# Side-chain choices in a minibinder for a Campylobacter exporting protein

The target is an exporting protein from Campylobacter: MSRVLWLLLLSFFSLNAAGLNFEYAKKFELKKDEKAYVFITDRRDGIEDIFEFSWTLFDNTNMVLHTKFRKYPRQIVLSLRRGLELYKQIVLPHLRKEIEGEVMLYLEFKDFKKGIGTFMVYIDDNVKRVNVRFEPNVGDE

The starting design is a minibinder of 64 residues: MEELIKLLDLIAKELKRVYKDDPPKIFMIHIGDDMKAYYDFKKKEFTVYYIENGKKKKEIFKMN

Folding the sequences together gives this model.
Amino acid sequence: MSRVLWLLLLSFFSLNAAGLNFEYAKKFELKKDEKAYVFITDRRDGIEDIFEFSWTLFDNTNMVLHTKFRKYPRQIVLSLRRGLELYKQIVLPHLRKEIEGEVMLYLEFKDFKKGIGTFMVYIDDNVKRVNVRFEPNVGDE
Amino acid sequence: MEELIKLLDLIAKELKRVYKDDPPKIFMIHIGDDMKAYYDFKKKEFTVYYIENGKKKKEIFKMN
Repeated sequence: MSRVLWLLLLSFFSLNAAGLNFEYAKKFELKKDEKAYVFITDRRDGIEDIFEFSWTLFDNTNMVLHTKFRKYPRQIVLSLRRGLELYKQIVLPHLRKEIEGEVMLYLEFKDFKKGIGTFMVYIDDNVKRVNVRFEPNVGDE
Repeated sequence: MEELIKLLDLIAKELKRVYKDDPPKIFMIHIGDDMKAYYDFKKKEFTVYYIENGKKKKEIFKMN
């Protein structure tokens, strides 16, 4: 298998999940190691989950992010130059006996300038299962 | 191939730096949306899972 072909195939998937009519959207402009938080509260039971992320390295191609969701840490690598700017995950799964759809989080790397990474977070919650709050959110960025 | 190996080296260095005080045995990394890598801190190896032509594939990369 060609590793170059694999990398090219990855570039084809970066555009399909962004730009839909999302219930929640927030732009974050983060310096290295600065944390962003997405607080997601299930309206049904009031349980709050937190998605947090920060970036620690950008080598002009690869953006290295560190995330935590429900205390599970992960590393995510995104890239504007390879068409790999989008990450997605399930926040709440579809309930078998209910018509409620799953709740999805999308994290997109948008731009890097002067030591500041620009990211968008989108929450797809078309059946309105959750309330979402972002930090930092105070017009202070 | 060379670009992938450089990326894996970058990943391993950042993992060691961030988790120097409490390194896990195995750590999962997402690369974009559809590639996953697992780094074994003891073996210094990545196991990379990806999809090629609809088939699941696995490759192992030994790091320095």

The site on the target comprises strand residues Thr56, Leu57, Asn62, Val64, His66, Pro73 through Val77, and Tyr87, together with loop residues Lys32, Asp33, Asp59 and Leu84. All structures and outcomes here are computed predictions, untested by experiment.

Each variant changes the binder and is compared with the template, the best design so far. The first template is the starting design, which cannot be placed on the target with confidence.

## 1. Val18Glu and Phe27Leu

The variant with Val18Glu and Phe27Leu is predicted to be a poorer binder. It puts a charge in place of a nonpolar group on helix 1 and removes an aromatic ring from strand 1. Neither design has a reliable pose, so contacts cannot explain the decline.

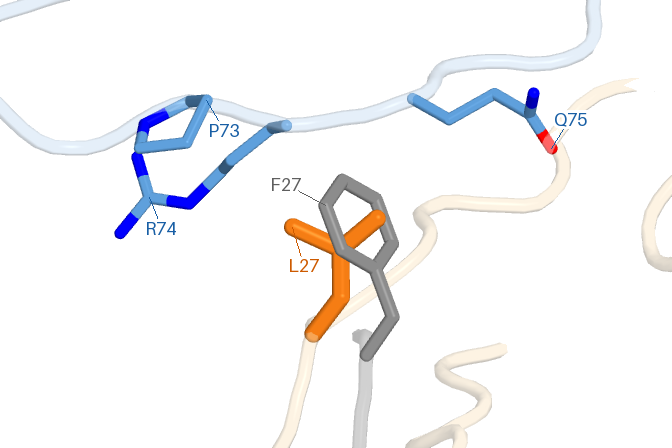
Phe27Leu is shown near target Pro73, Arg74 and Gln75, with the old side chain gray, the new one orange and target residues blue. Throughout, dashed lines are the polar contacts of just the one model drawn; the text goes by what most predictions agree on, which may be fewer bonds.

## 2. Phe27Glu

Our model suggests that Phe27Glu hinders recognition of the target. This strand position may prefer a hydrophobic side chain to a carboxylate, though there is no dependable pose to support that inference. The template stays.

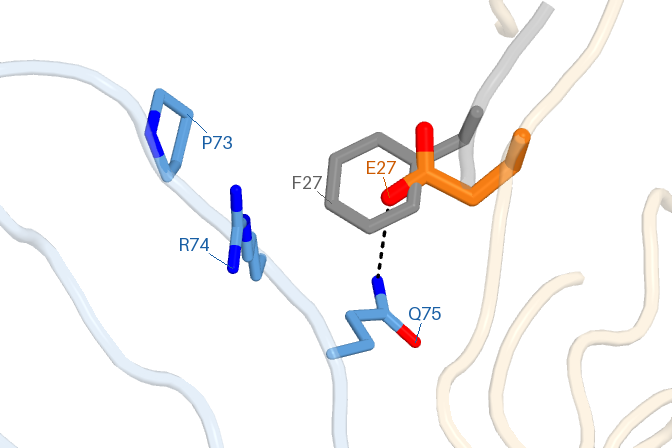
Phe27Glu is shown beside target Pro73, Arg74 and Gln75.

## 3. Ile29Tyr

Ile29Tyr seems to hurt predicted binding. A branched aliphatic residue well suited to a strand gives way to a larger ring bearing a hydroxyl. The bulk may fit poorly, but the binder's placement remains uncertain, and Ile29 is retained.

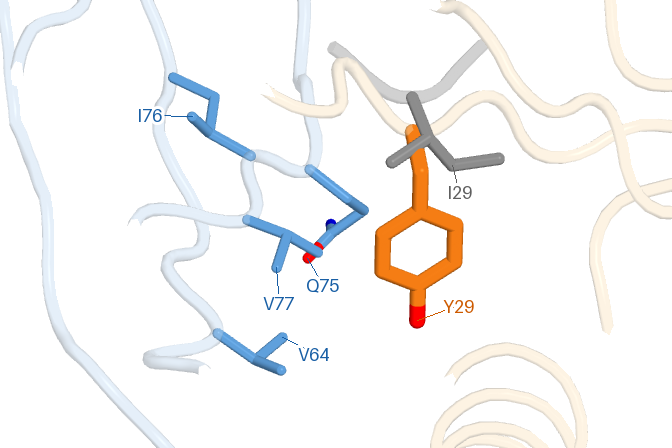
Ile29Tyr is shown with target Val64, Gln75, Ile76 and Val77.

## 4. His30Tyr and Tyr50Trp

With His30Tyr and Tyr50Trp, the modelled interaction keeps about the strength of the template. Both changes enlarge an aromatic side chain, on strands 1 and 3 respectively. No trustworthy pose emerges, and neither change is kept.

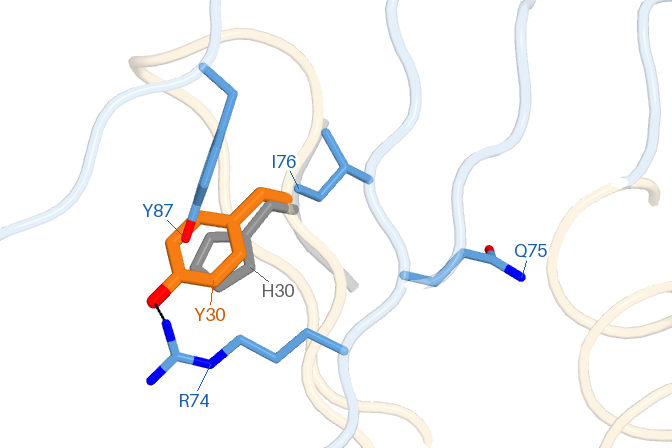
His30Tyr is shown near target Arg74, Gln75, Ile76 and Tyr87.

## 5. Ile51Lys

Placed in the template, Ile51Lys seems inconsequential for predicted binding. It exchanges a hydrophobic side chain on strand 3 for a flexible, positive one. The docking is still unresolved, leaving no contacts to interpret, and the template stands.

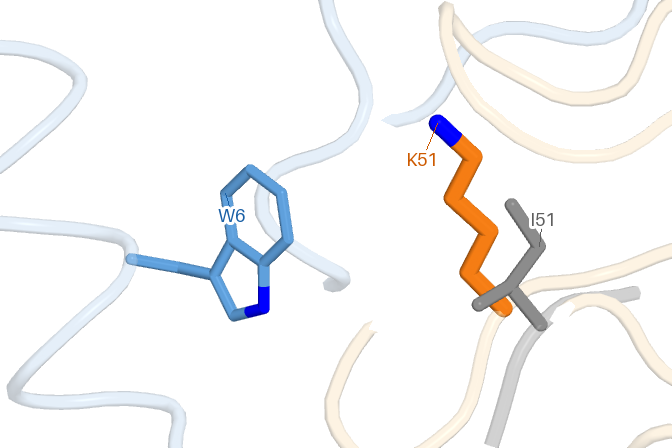
Ile51Lys is shown with target Trp6.

## 6. Glu14Asp

The computed effect of Glu14Asp on binding is strongly favorable. The binder now takes a well-defined pose, in which Asp14 on helix 1 forms hydrogen bonds to target Thr56, His66 and Gln75.

Aspartate has the same charge as glutamate but is one methylene shorter. The likely explanation is therefore geometric: the shorter side chain sets its carboxylate among these polar partners while letting the helix lie close. This variant becomes the template.

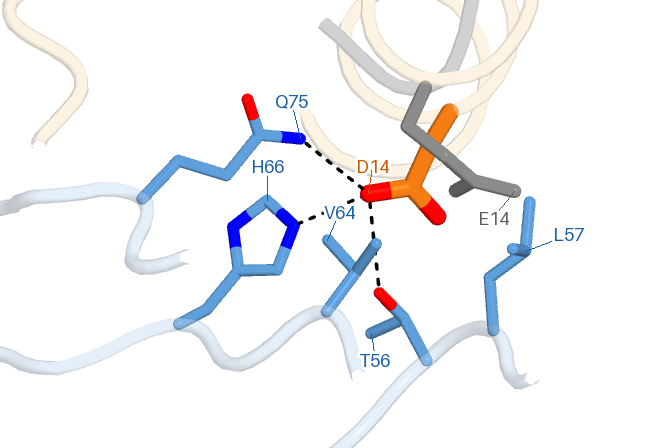
Glu14Asp is shown among target Thr56, Leu57, Val64, His66 and Gln75.

## 7. Asp14Gln

Variant Asp14Gln behaves in the model as a severely compromised binder. The defined pose is lost, and with it the hydrogen bonds to target Thr56, His66 and Gln75. Glutamine is neutral and as long as glutamate. Since both fare much worse than aspartate, length probably matters, and charge may contribute too. Asp14 stays.

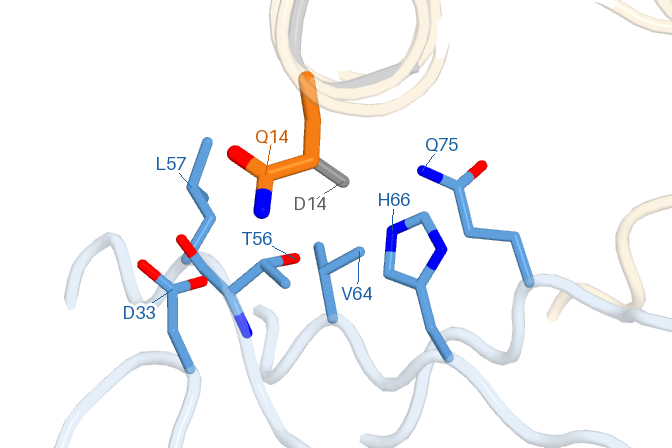
Asp14Gln, laid onto the template's pose, is shown near target Thr56, His66 and Gln75.

## 8. Leu10Gly and Arg17Ile

Our model suggests that Leu10Gly with Arg17Ile greatly hinders recognition. In the template, Leu10 rests against target Leu57 and Asp59, while Arg17 forms a salt bridge with target Asp33 despite the nearby positive charge of target Lys32.

The variant cannot be placed reliably and is dropped. Glycine removes packing surface and tends to destabilize helices, and isoleucine cannot make the salt bridge, so either change could be responsible.

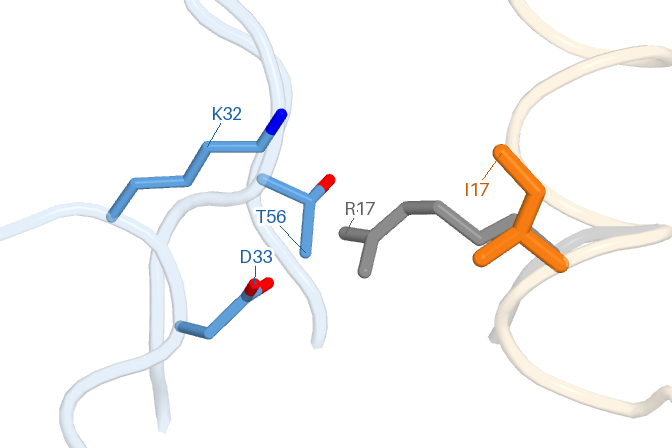
Arg17Ile, laid onto the template's pose, is shown with target Lys32, Asp33 and Thr56.

## 9. Leu10Tyr

Leu10Tyr appears to hurt modelled binding. Tyrosine meets target Leu57 and Asp59, as leucine does. Elsewhere, binder Asp14 gains contact with target Leu57, while binder Val18 loses target Thr56. The larger ring may shift the helix enough to disturb its far end. Leu10 is retained.

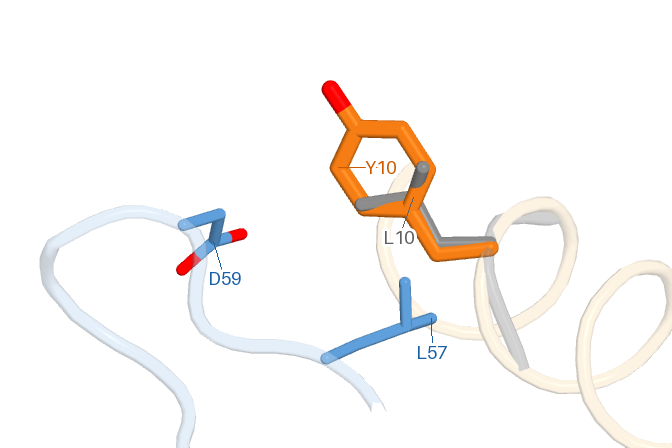
Leu10Tyr is shown by target Leu57 and Asp59, with the template laid onto the new pose.

## 10. Phe27Glu and His30Thr

With Phe27Glu and His30Thr, the predicted interaction is far weaker than the template's. Phe27 lies against target Pro73, Arg74 and Gln75, whereas glutamate reaches only Gln75. Thr30 keeps the backbone hydrogen bonds to target Gln75 and Val77 but gives up histidine's packing against Arg74 and Tyr87.

On the helix, Leu7 loses target Val77 and Ile11 loses target Gln75, although Asp14 and Arg17 gain contacts with target Thr56. Phe27Glu is unfavorable alone in variant 2, making it a plausible contributor. Both changes are discarded.

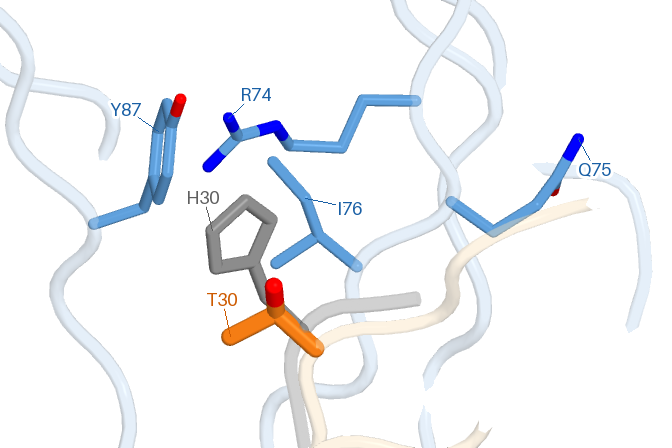
His30Thr is shown with target Arg74, Gln75, Ile76 and Tyr87.

## 11. Leu15Asn and His30Phe

Together, Leu15Asn and His30Phe seem unfavorable to predicted binding. Position 15 trades packing against target Gln75 for a hydrogen bond to it. Phe30 keeps the backbone bonds and the contact with target Arg74 but loses target Tyr87.

Binder Tyr19 gains a hydrogen bond and packing with target His66, while Leu7 and Ile11 again lose target Val77 and Gln75. The new polar contacts may not repay the lost packing. The template is unchanged.

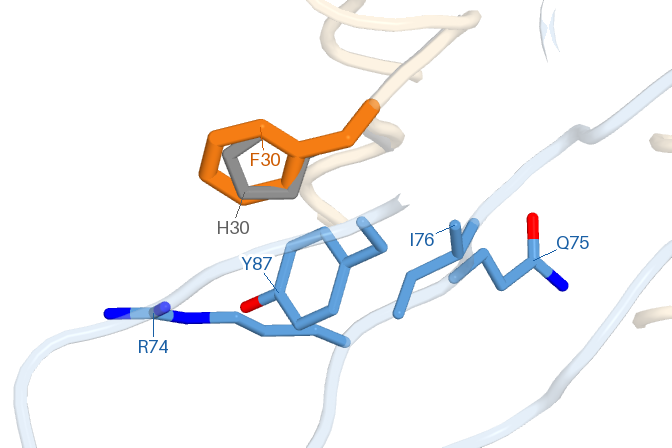
His30Phe is shown beside target Arg74, Gln75, Ile76 and Tyr87.

## 12. Ile11Thr and Met28Trp

The computed effect of Ile11Thr with Met28Trp is strongly unfavorable. Thr11 retains the packing and backbone hydrogen bond with target Gln75. Trp28 keeps its backbone pairing with that residue but loses methionine's contact with target Arg74.

Binder His30 gains target Ile76, and the binder's own Asp33 gains target Leu86 and Lys88, so added contacts do not guarantee improvement. Polarity at 11 or bulk at 28 could be the cause, and neither is kept.

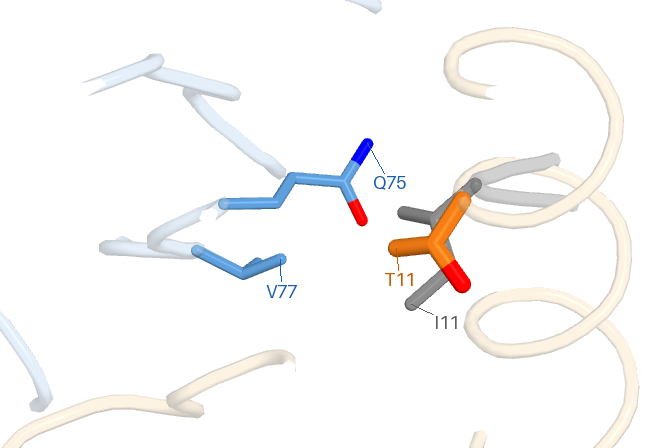
Ile11Thr is shown near target Gln75 and Val77, with the template laid onto the new pose.

## 13. Leu7Ser

Variant Leu7Ser is predicted to be a much poorer binder. Leu7 sits against target Asn62 and Val77, but with serine the pose becomes uncertain. A small polar side chain probably cannot supply the packing that seats this end of the helix. Leu7 stays.

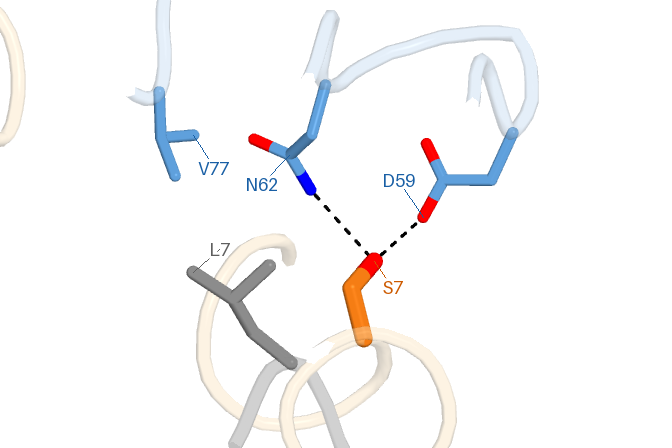
Leu7Ser is shown with target Asp59, Asn62 and Val77.

## 14. Arg17Leu and His30Leu

Our model suggests that Arg17Leu with His30Leu hinders recognition. Leu17 finds no lasting partner, giving up the salt bridge to target Asp33 along with any repulsion from Lys32. Leu30 keeps the backbone bonds and target Tyr87, and exchanges target Arg74 for Ile76.

Binder Ile11 also loses its hydrogen bond to target Gln75, and Val18 its contact with target Thr56. The missing salt bridge is a plausible cause, though it is not tested alone. The pair is dropped.

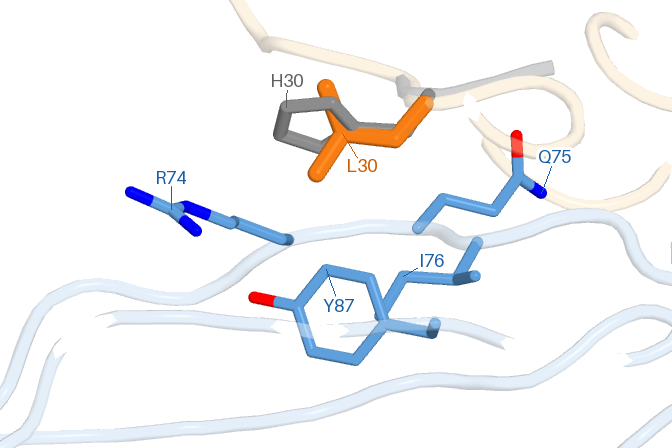
His30Leu is shown near target Arg74, Gln75, Ile76 and Tyr87.

## 15. Leu7Trp

Leu7Trp seems to hurt predicted binding badly. Leucine's fit against target Asn62 and Val77 gives way to an unresolved pose. As both small serine and bulky tryptophan fare poorly, position 7 appears to need a medium-sized hydrophobic group, and leucine remains.

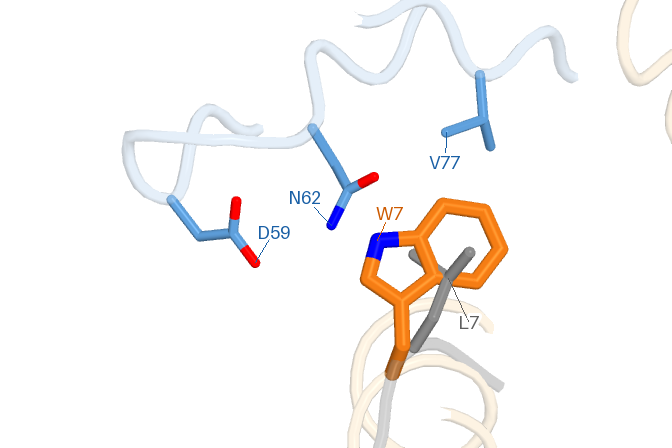
Leu7Trp, laid onto the template's pose, is shown with target Asp59, Asn62 and Val77.

## 16. His30Gln

The modelled interaction of the His30Gln variant roughly matches the template's in strength. Glutamine keeps the backbone bonds to target Gln75 and Val77 and the packing against Tyr87, but loses Arg74. Binder Glu3 gains a salt bridge with target Arg82. Position 30 may act mainly through its backbone. The change is not carried forward.

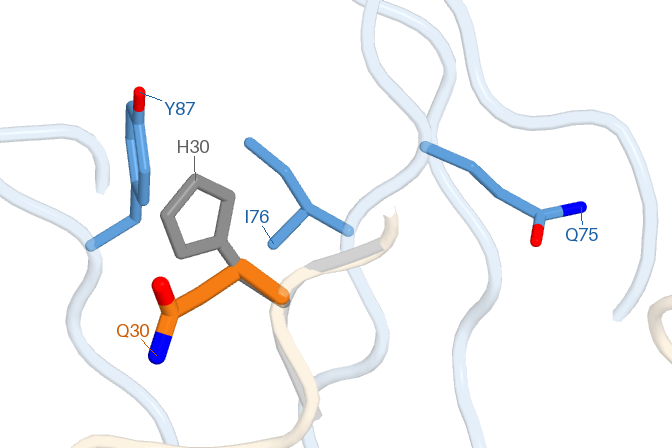
His30Gln is shown by target Gln75, Ile76 and Tyr87, with the template laid onto the new pose.

## 17. Ile11Leu

Placed in the template, Ile11Leu seems favorable to predicted binding. Isoleucine touches only target Gln75. Leucine preserves that packing and the backbone hydrogen bond, and also reaches target Val64 and Val77. Elsewhere, binder Glu3 pairs with target Arg82, and His30 meets target Ile76.

Leucine is the same size as isoleucine but branches farther from the backbone, which probably suits both the helix and the nonpolar patch formed by the valines. This variant becomes the template.

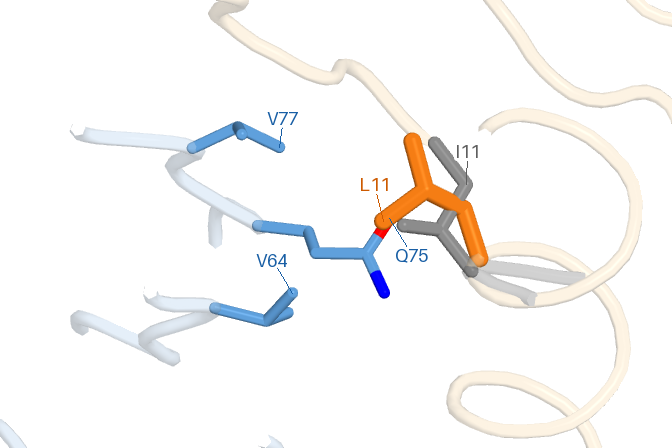
Ile11Leu is shown with target Val64, Gln75 and Val77.

## 18. Phe27Leu and Gly32Ser

The computed effect of Phe27Leu with Gly32Ser is favorable. Leu27 covers target Pro73, Arg74 and Gln75 as phenylalanine does, so these contacts need no ring. Ser32 loses glycine's backbone bond to target Val77 and only grazes target Leu84.

Binder Asp14 gains packing with target Leu57, and Arg17 bonds to the backbone of target Thr56. Meanwhile, the Glu3 salt bridge disappears, and binder Leu7 and Ile31 lose target Val77. These mixed shifts do not clearly explain the gain, and neither change can take sole credit. Both enter the template.

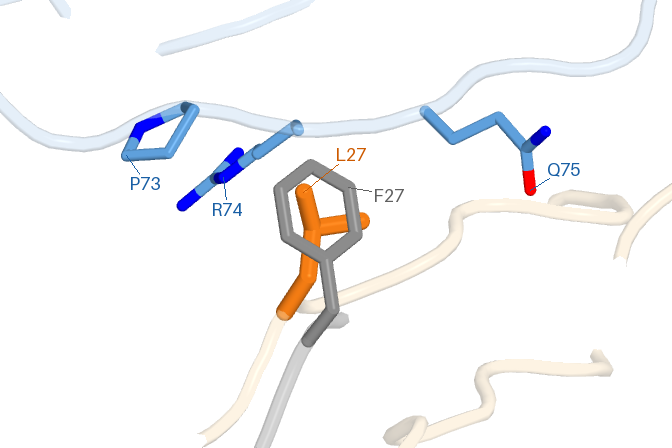
Phe27Leu is shown against target Pro73, Arg74 and Gln75.

## 19. His30Val

Variant His30Val is predicted to bind about as well as the template. Valine loses the packing against target Ile76 and Tyr87 but keeps the backbone bonds to Gln75 and Val77. This supports the inference that strand pairing matters more here than the side chain. His30 is retained.

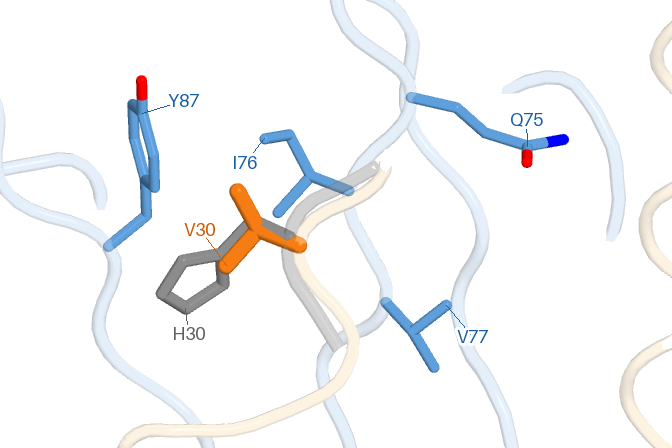
His30Val is shown near target Gln75, Ile76, Val77 and Tyr87.

## What this target wants from a binder

The best design overall is variant 18: MEELIKLLDLLAKDLKRVYKDDPPKILMIHISDDMKAYYDFKKKEFTVYYIENGKKKKEIFKMN

It carries Ile11Leu, Glu14Asp, Phe27Leu and Gly32Ser, has a confidently modelled interface, and is predicted to bind far better than the start.

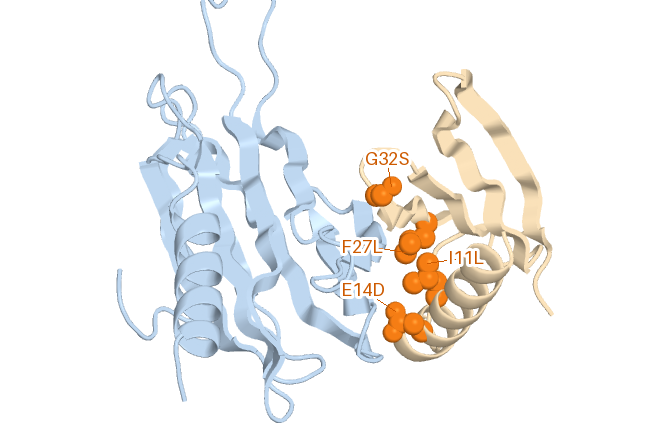
The final complex is shown with the target pale blue, the binder pale orange and the side chains that differ from the start as orange spheres.

The predictions favor a helix and a strand that converge on target Gln75. On the helix, the clearest preference is aspartate at 14, bonded to target Thr56, His66 and Gln75. Leucines at 7, 10 and 11 supply the neighboring packing, with Leu11 reaching target Val64 and Val77. Binder Leu15 and Val18 add packing, and Arg17 pairs with target Asp33, although these residues are changed only alongside others.

On the strand, the predictions favor backbone pairing from binder positions 28 and 30 to the target strand bearing Gln75 and Val77, supported by hydrophobic Leu27, Met28 and Ile29. Position 30 is tolerant, accepting glutamine or valine in place of histidine.

They disfavor the longer glutamate or glutamine at 14, a small polar or very large residue at 7, tyrosine at 10 or 29, and a negative charge at 27.